Mutating a helical minibinder against a phage protein

The target was a phage protein: MLDLARVKIHLKVDDDEEDQLIGGYLESAKSHVAMHCDRVLVEADPVEPEQMGLTPDVEQAILLLVGHWYANREAVVIGAAPSAVPLAVERLLWYRKRF

The starting design was a 79-residue minibinder: VEEERDRALLAEIDERLDELFRQQRKDYLRRVRRKMERLGVEDVEEALEEVERIVRQHQREIRPELKREMFIRKKARRR

The two are predicted to dock like this:
């Protein structure tokens, strides 16, 4: 399960001052992955083709998105940061798309 | 020193990528096999070998960019 606590470990964040921000990034990343693949992200026993699970490659994609937004959070907060997904993340998700 | 730390970090990322790509190929080929069988494709094993070659080539193609992104995120947090 990829939750706020695991994401904070990945980001090496020790306090809870940014929990709401980081939690928002996590939910946005999950939504982005689901939309990109045209599948519903579920925790266990995904039903193909409509659903996909949180496999290691999907998890890595989510972590890269959150890390990207967290590193650039000043620009993201003011709405200047592109919602652009790094190209590497998009390519990592290629084989998870619905077919 | 810092160069040695960078090399260790890159080696860790390489191991992570090897695991990700191996699992990705396994899962993808399973999905492709099921589709081919449902469609009644002949010589499924030969077709899967070709699909696997294509997937491996694509993974090799994307690896440098992905590795760079993973390295940037890990190194930035160390500061």

The site was largely helical. The binder's first helix ran from target P56, D57 and Q60 across to L92, Y95, R96 and the loop residues E48 and F99. Its second helix passed from target Y95 over R91, A88 and L64 toward H10, L11 and K12.

Nothing was measured in a laboratory: the structures were predicted, and every outcome was judged by computation. Each step mutated the parent, the best design so far, and its mutations were carried forward only if the variant ranked higher.

1. F21W with Y28F gave a poorer predicted binder. Binder F21 had only grazed target L92, while binder Y28 lay against target Y95 and F99. The variant could not be placed reliably, so the added bulk at 21 and the lost hydroxyl at 28 both remained possible causes.

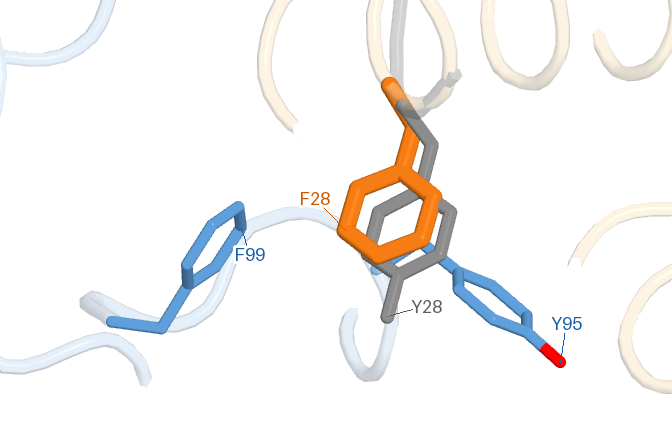
Y28F overlaid on the parent's pose, with the old side chain gray, the new one orange, and target Y95 and F99 blue. Dashes in these pictures mark polar contacts in a single prediction; only those that persist from model to model count as bonds in the text.

2. Q24D made the design a poorer predicted binder. Binder Q24 had hydrogen-bonded to target D57 and the backbone of target L92. No dependable pose emerged, but aspartate is shorter, lacks the amide donor and would probably repel D57.

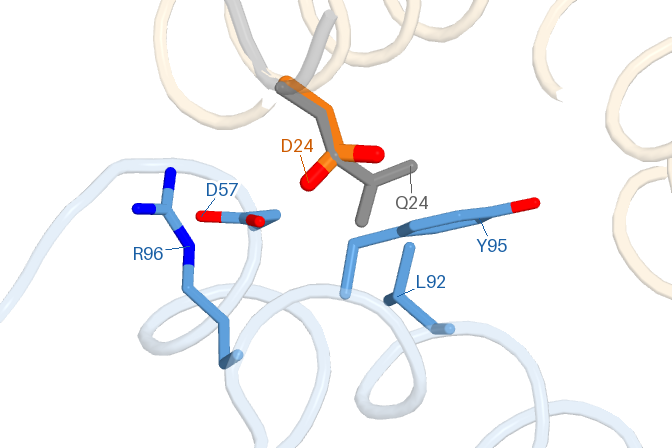
Q24D overlaid on the parent's pose, with target D57, L92, Y95 and R96.

3. The variant with R30K and H58F was a poorer predicted binder. Binder R30 had no stable partner, whereas binder H58 touched and hydrogen-bonded to target Y95. Phenylalanine cannot make that bond, a plausible cause, though the pose was uncertain and the mutations came together.

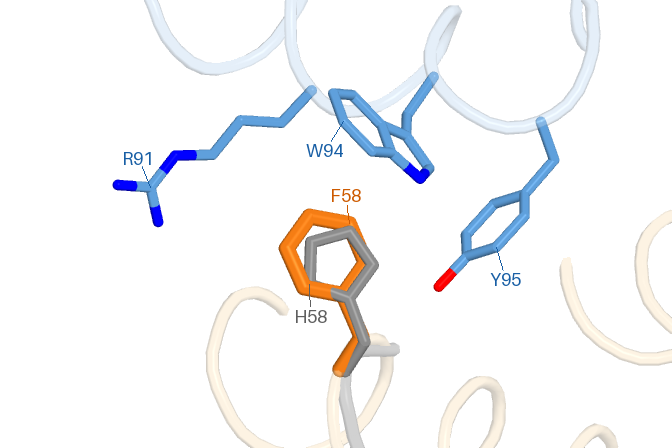
H58F overlaid on the parent's pose, with target R91, W94 and Y95.

4. R34P and V55M produced a poorer predicted binder. Binder R34 had brushed target E48, and binder V55 rested on target Y95. Proline may have disrupted the first helix, or methionine may have fitted badly; there was no reliable pose to consult.

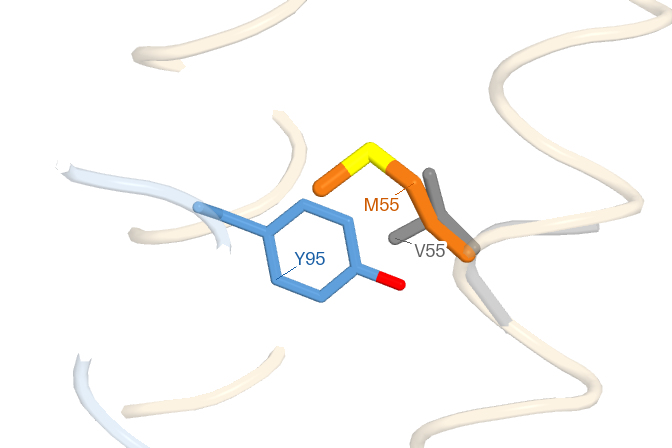
V55M overlaid on the parent's pose, beside target Y95.

5. Combining Q24F with R73N yielded a poorer predicted binder. Phenylalanine could not keep the glutamine's hydrogen bonds, and asparagine might fall short of target G67 and H68, which binder R73 had reached. The variant's placement was unresolved, and either loss could have mattered.

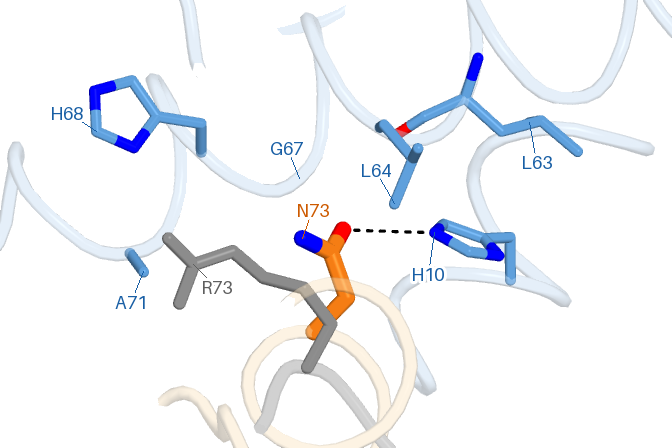
R73N with target L64, G67, H68 and A71.

6. L20I gave a far better predicted binder and became the parent. Both side chains lay against target P56, D57 and Q60, so the contacts alone did not explain the gain. Isoleucine branches closer to the backbone and may have matched this surface more snugly.

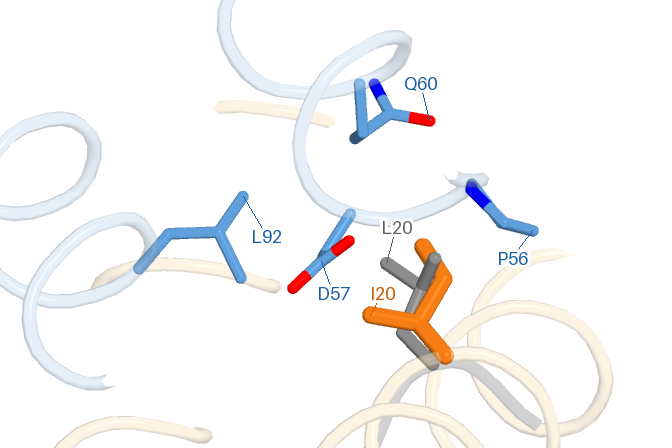
L20I with target P56, D57, Q60 and L92.

7. With R78A, the design was a comparable predicted binder, and the parent stayed. The arginine had only skimmed target K12 and alanine made no lasting contact, so there seemed little to lose.

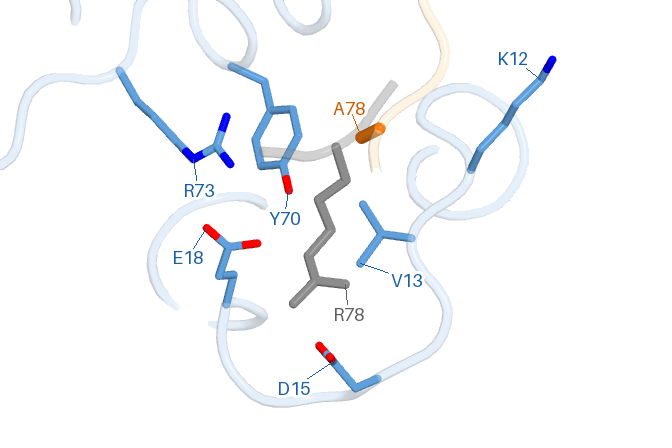
R78A with nearby target residues, including K12, V13 and D15.

8. R16E plus R77I left predicted binding about the same, and neither was kept. In this parent, binder R16 only brushed the target and binder R77 had no stable partner. The new glutamate grazed target Q60, and the isoleucine settled against target H10, L11 and K12. Binder R78 now lay near the likewise positive K12, perhaps offsetting any benefit.

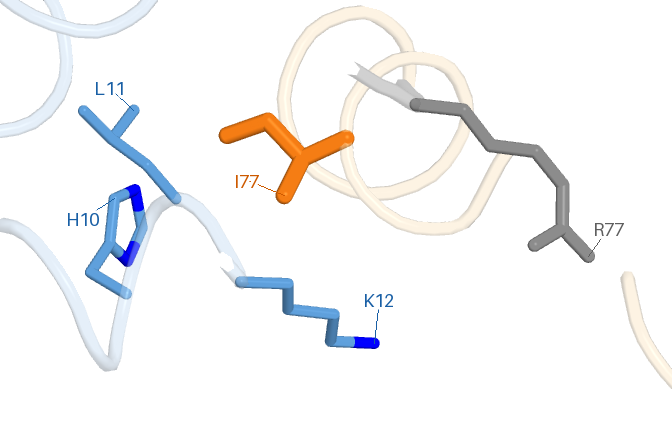
R77I with target H10, L11 and K12.

9. A far poorer predicted binder came from D27Q with L66R. The first mutation removed the charge behind a salt bridge to target R96. The second put a charge where leucine had covered the nonpolar target residues A88 and L92. Either could explain why no credible pose was found.

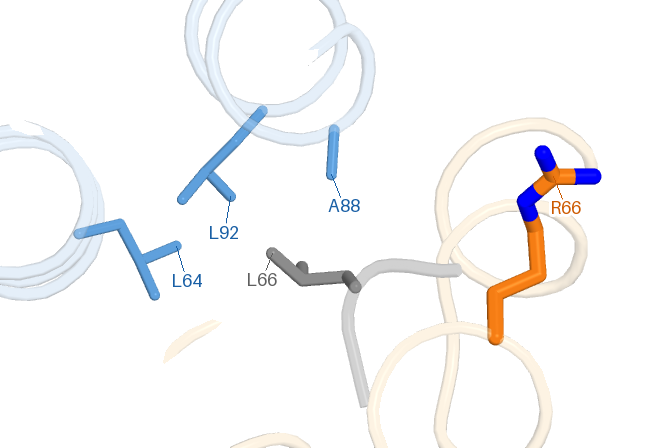
L66R overlaid on the parent's pose, with target L64, A88 and L92.

10. I20A and R31K together made a far poorer predicted binder, with no settled pose. Alanine offered less surface to target P56, D57 and Q60. Binder R31 had formed a salt bridge to target E48 and hydrogen bonds to the target backbone at Y95 and K97, a network that lysine might not sustain despite its matching charge.

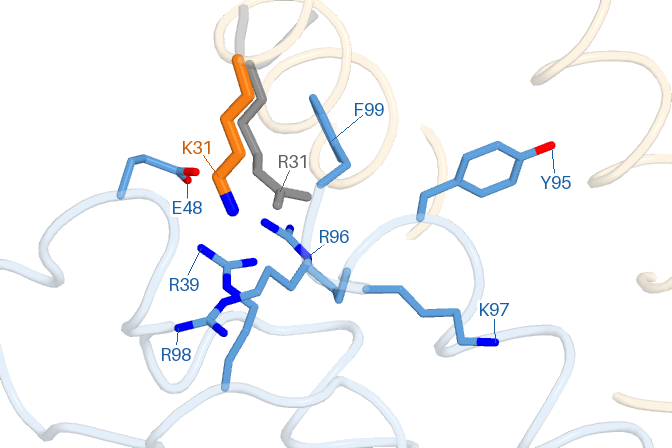
R31K overlaid on the parent's pose, with target E48, Y95, K97 and F99.

11. Q23E with R78Q was a similar predicted binder and was set aside. Binder position 23 still met target P56, and position 78 still grazed target K12. Other contacts shifted, including loss of the salt bridge from binder R31 to target E48, with no evident net cost.

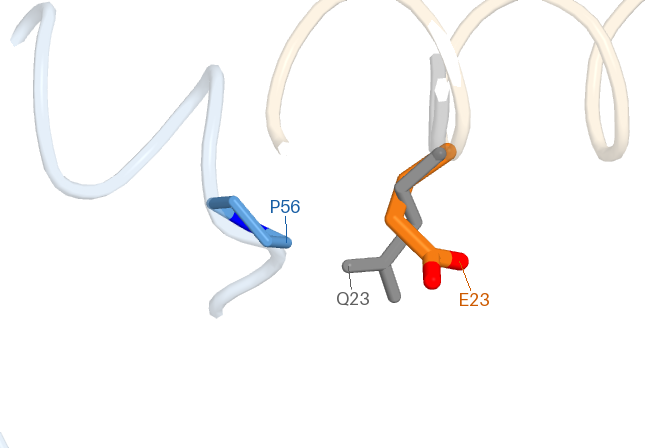
Q23E beside target P56.

12. R73V and R77I produced a better predicted binder, and both joined L20I in the parent. Binder V73 touched target L64 as well as G67, the arginine's partner, while binder I77 engaged target L11 and G67 from a previously idle position. Nonpolar side chains plausibly suited this leucine-lined patch, although neither mutation was tested alone.

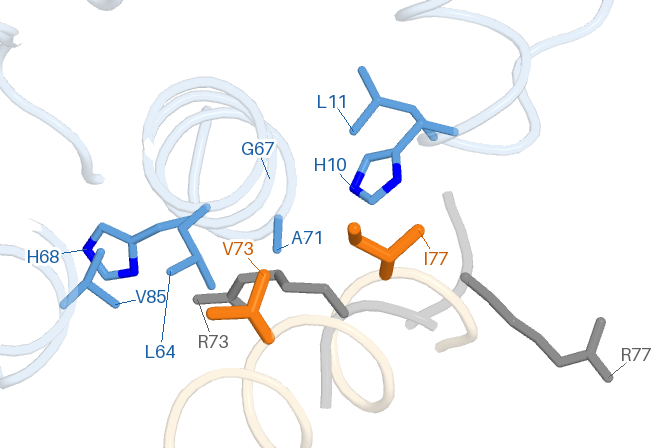
R73V and R77I with target L11, L64, G67 and H68.

13. Y28W resulted in a far poorer predicted binder. Tryptophan kept the tyrosine's contacts with target Y95 and F99, and binder R16 even gained a salt bridge to target E59. The contacts therefore left the drop unexplained, though the larger ring may have fitted awkwardly.

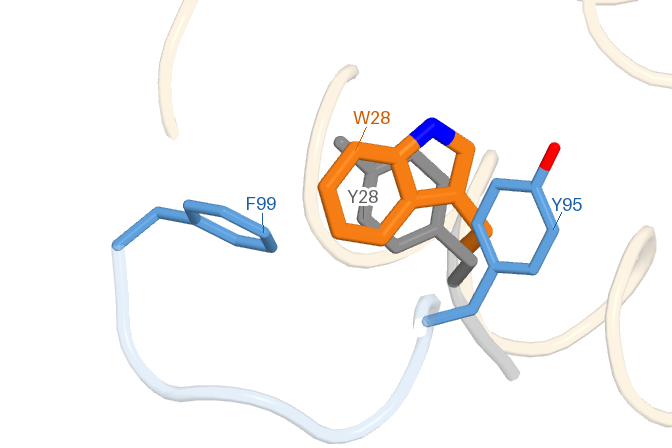
Y28W with target Y95 and F99.

14. The pair I20H and H58E gave a far poorer predicted binder that could not be positioned with certainty. Binder I20, now also touching target L92, gave way to a polar ring. Binder H58 had leaned on target W94 and Y95, aromatic neighbours that probably suited a charged glutamate less well.

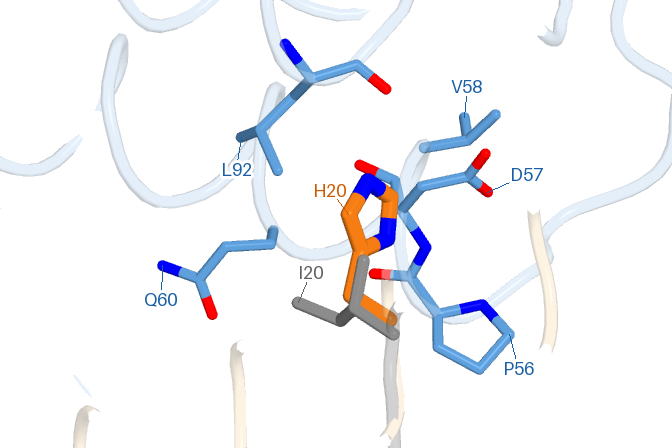
I20H overlaid on the parent's pose, with target P56, D57, Q60 and L92.

15. K74Q with R78Q made a better predicted binder, and both were carried forward. Binder position 74 only brushed target H10 before and after. Binder R78 had by now come to rest against target K12, and glutamine kept that contact without the like charge. Relieved repulsion would fit the lack of effect in steps 7 and 11, when the two hardly met, but K74Q may also have contributed.

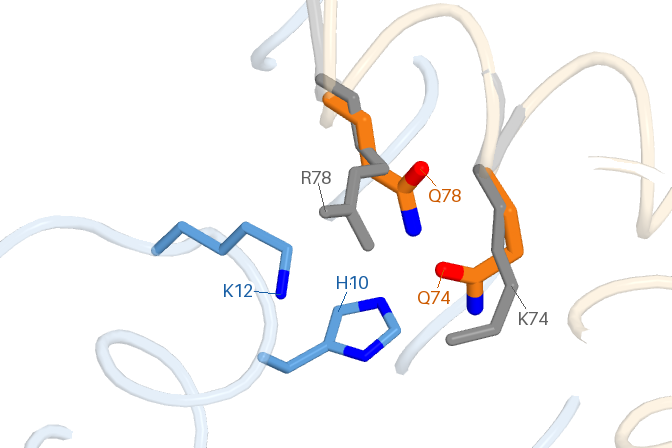
K74Q and R78Q with target H10 and K12.

16. After E69N, the design was a poorer predicted binder. Asparagine retained the contact with target A88 and added target A84, but binder E65 lost touch with target R91. That loss, or asparagine's weaker tendency to form helices, may have outweighed the new contact.

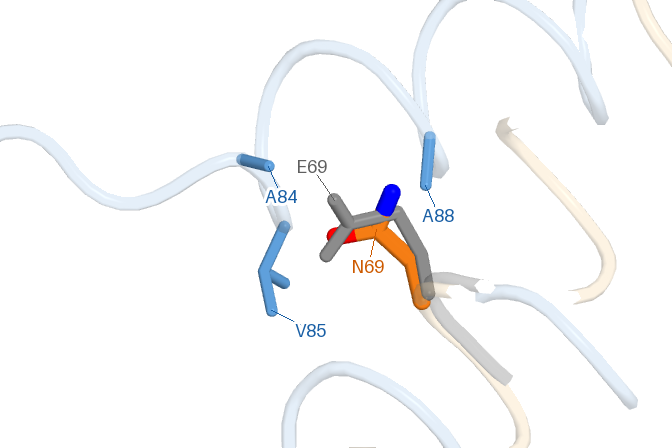
E69N with target A84, V85 and A88.

17. Y28Q yielded a far poorer predicted binder, without a trustworthy pose. Glutamine offered no ring to set against target Y95 and F99. Taken with step 13, this suggested that the position needed an aromatic side chain of about tyrosine's size and shape.

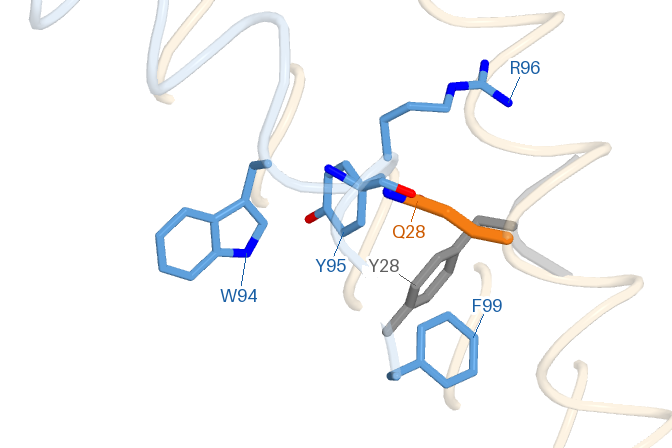
Y28Q overlaid on the parent's pose, with target W94, Y95, R96 and F99.

18. R31I with V55M was a far poorer predicted binder. Methionine still met target Y95, as valine had, but isoleucine kept none of the arginine's contacts, and binder Y28 and V32 parted from target F99. New salt bridges from binder R30 and R34 to target E48 did not compensate. The contacts pointed toward R31I, although V55M had also been part of the setback in step 4.

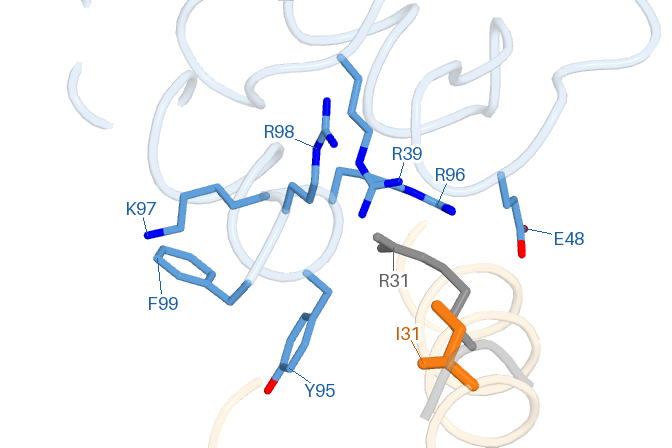
R31I with target E48, Y95, K97 and F99.

The best design overall came from step 15 and carried L20I, R73V, K74Q, R77I and R78Q. It was a far better predicted binder than the start, with a confidently modelled interface.

Its sequence was: VEEERDRALLAEIDERLDEIFRQQRKDYLRRVRRKMERLGVEDVEEALEEVERIVRQHQREIRPELKREMFIVQKAIQR

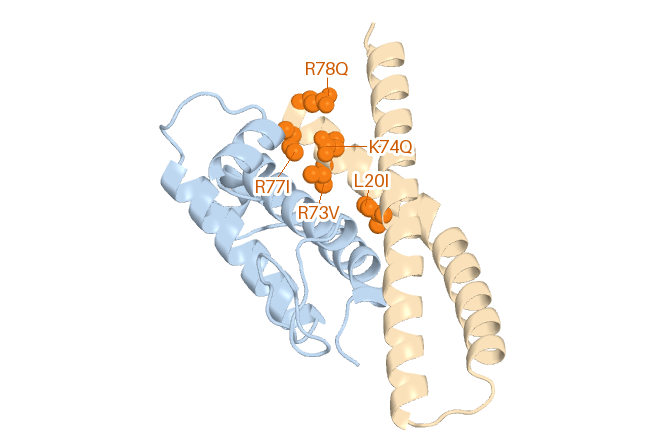
The final complex, with the target pale blue, the binder pale orange and the side chains that differ from the start as orange spheres.

On the binder's first helix, the predictions favored isoleucine at 20 against target P56, D57, Q60 and L92, the only gain traced to a single mutation. They also favored glutamine at 24, bonding to target D57 and the L92 backbone, and tyrosine at 28 against target Y95 and F99. Paired mutations gave less direct support for aspartate at 27 opposite target R96 and arginine at 31 reaching the target backbone.

On the second helix, where most evidence came from pairs, the predictions favored valine at 55 and histidine at 58 beside target Y95, leucine at 66 over target A88 and L92, and glutamate over asparagine at 69. Branched nonpolar residues at 73 and 77 appeared to suit target L11, L64 and G67, as neutral glutamine at 78 did target K12. The changes to avoid were an acid beside target D57, a bulkier or nonaromatic residue at binder position 28 and, more tentatively, charges facing nonpolar patches or proline within a helix.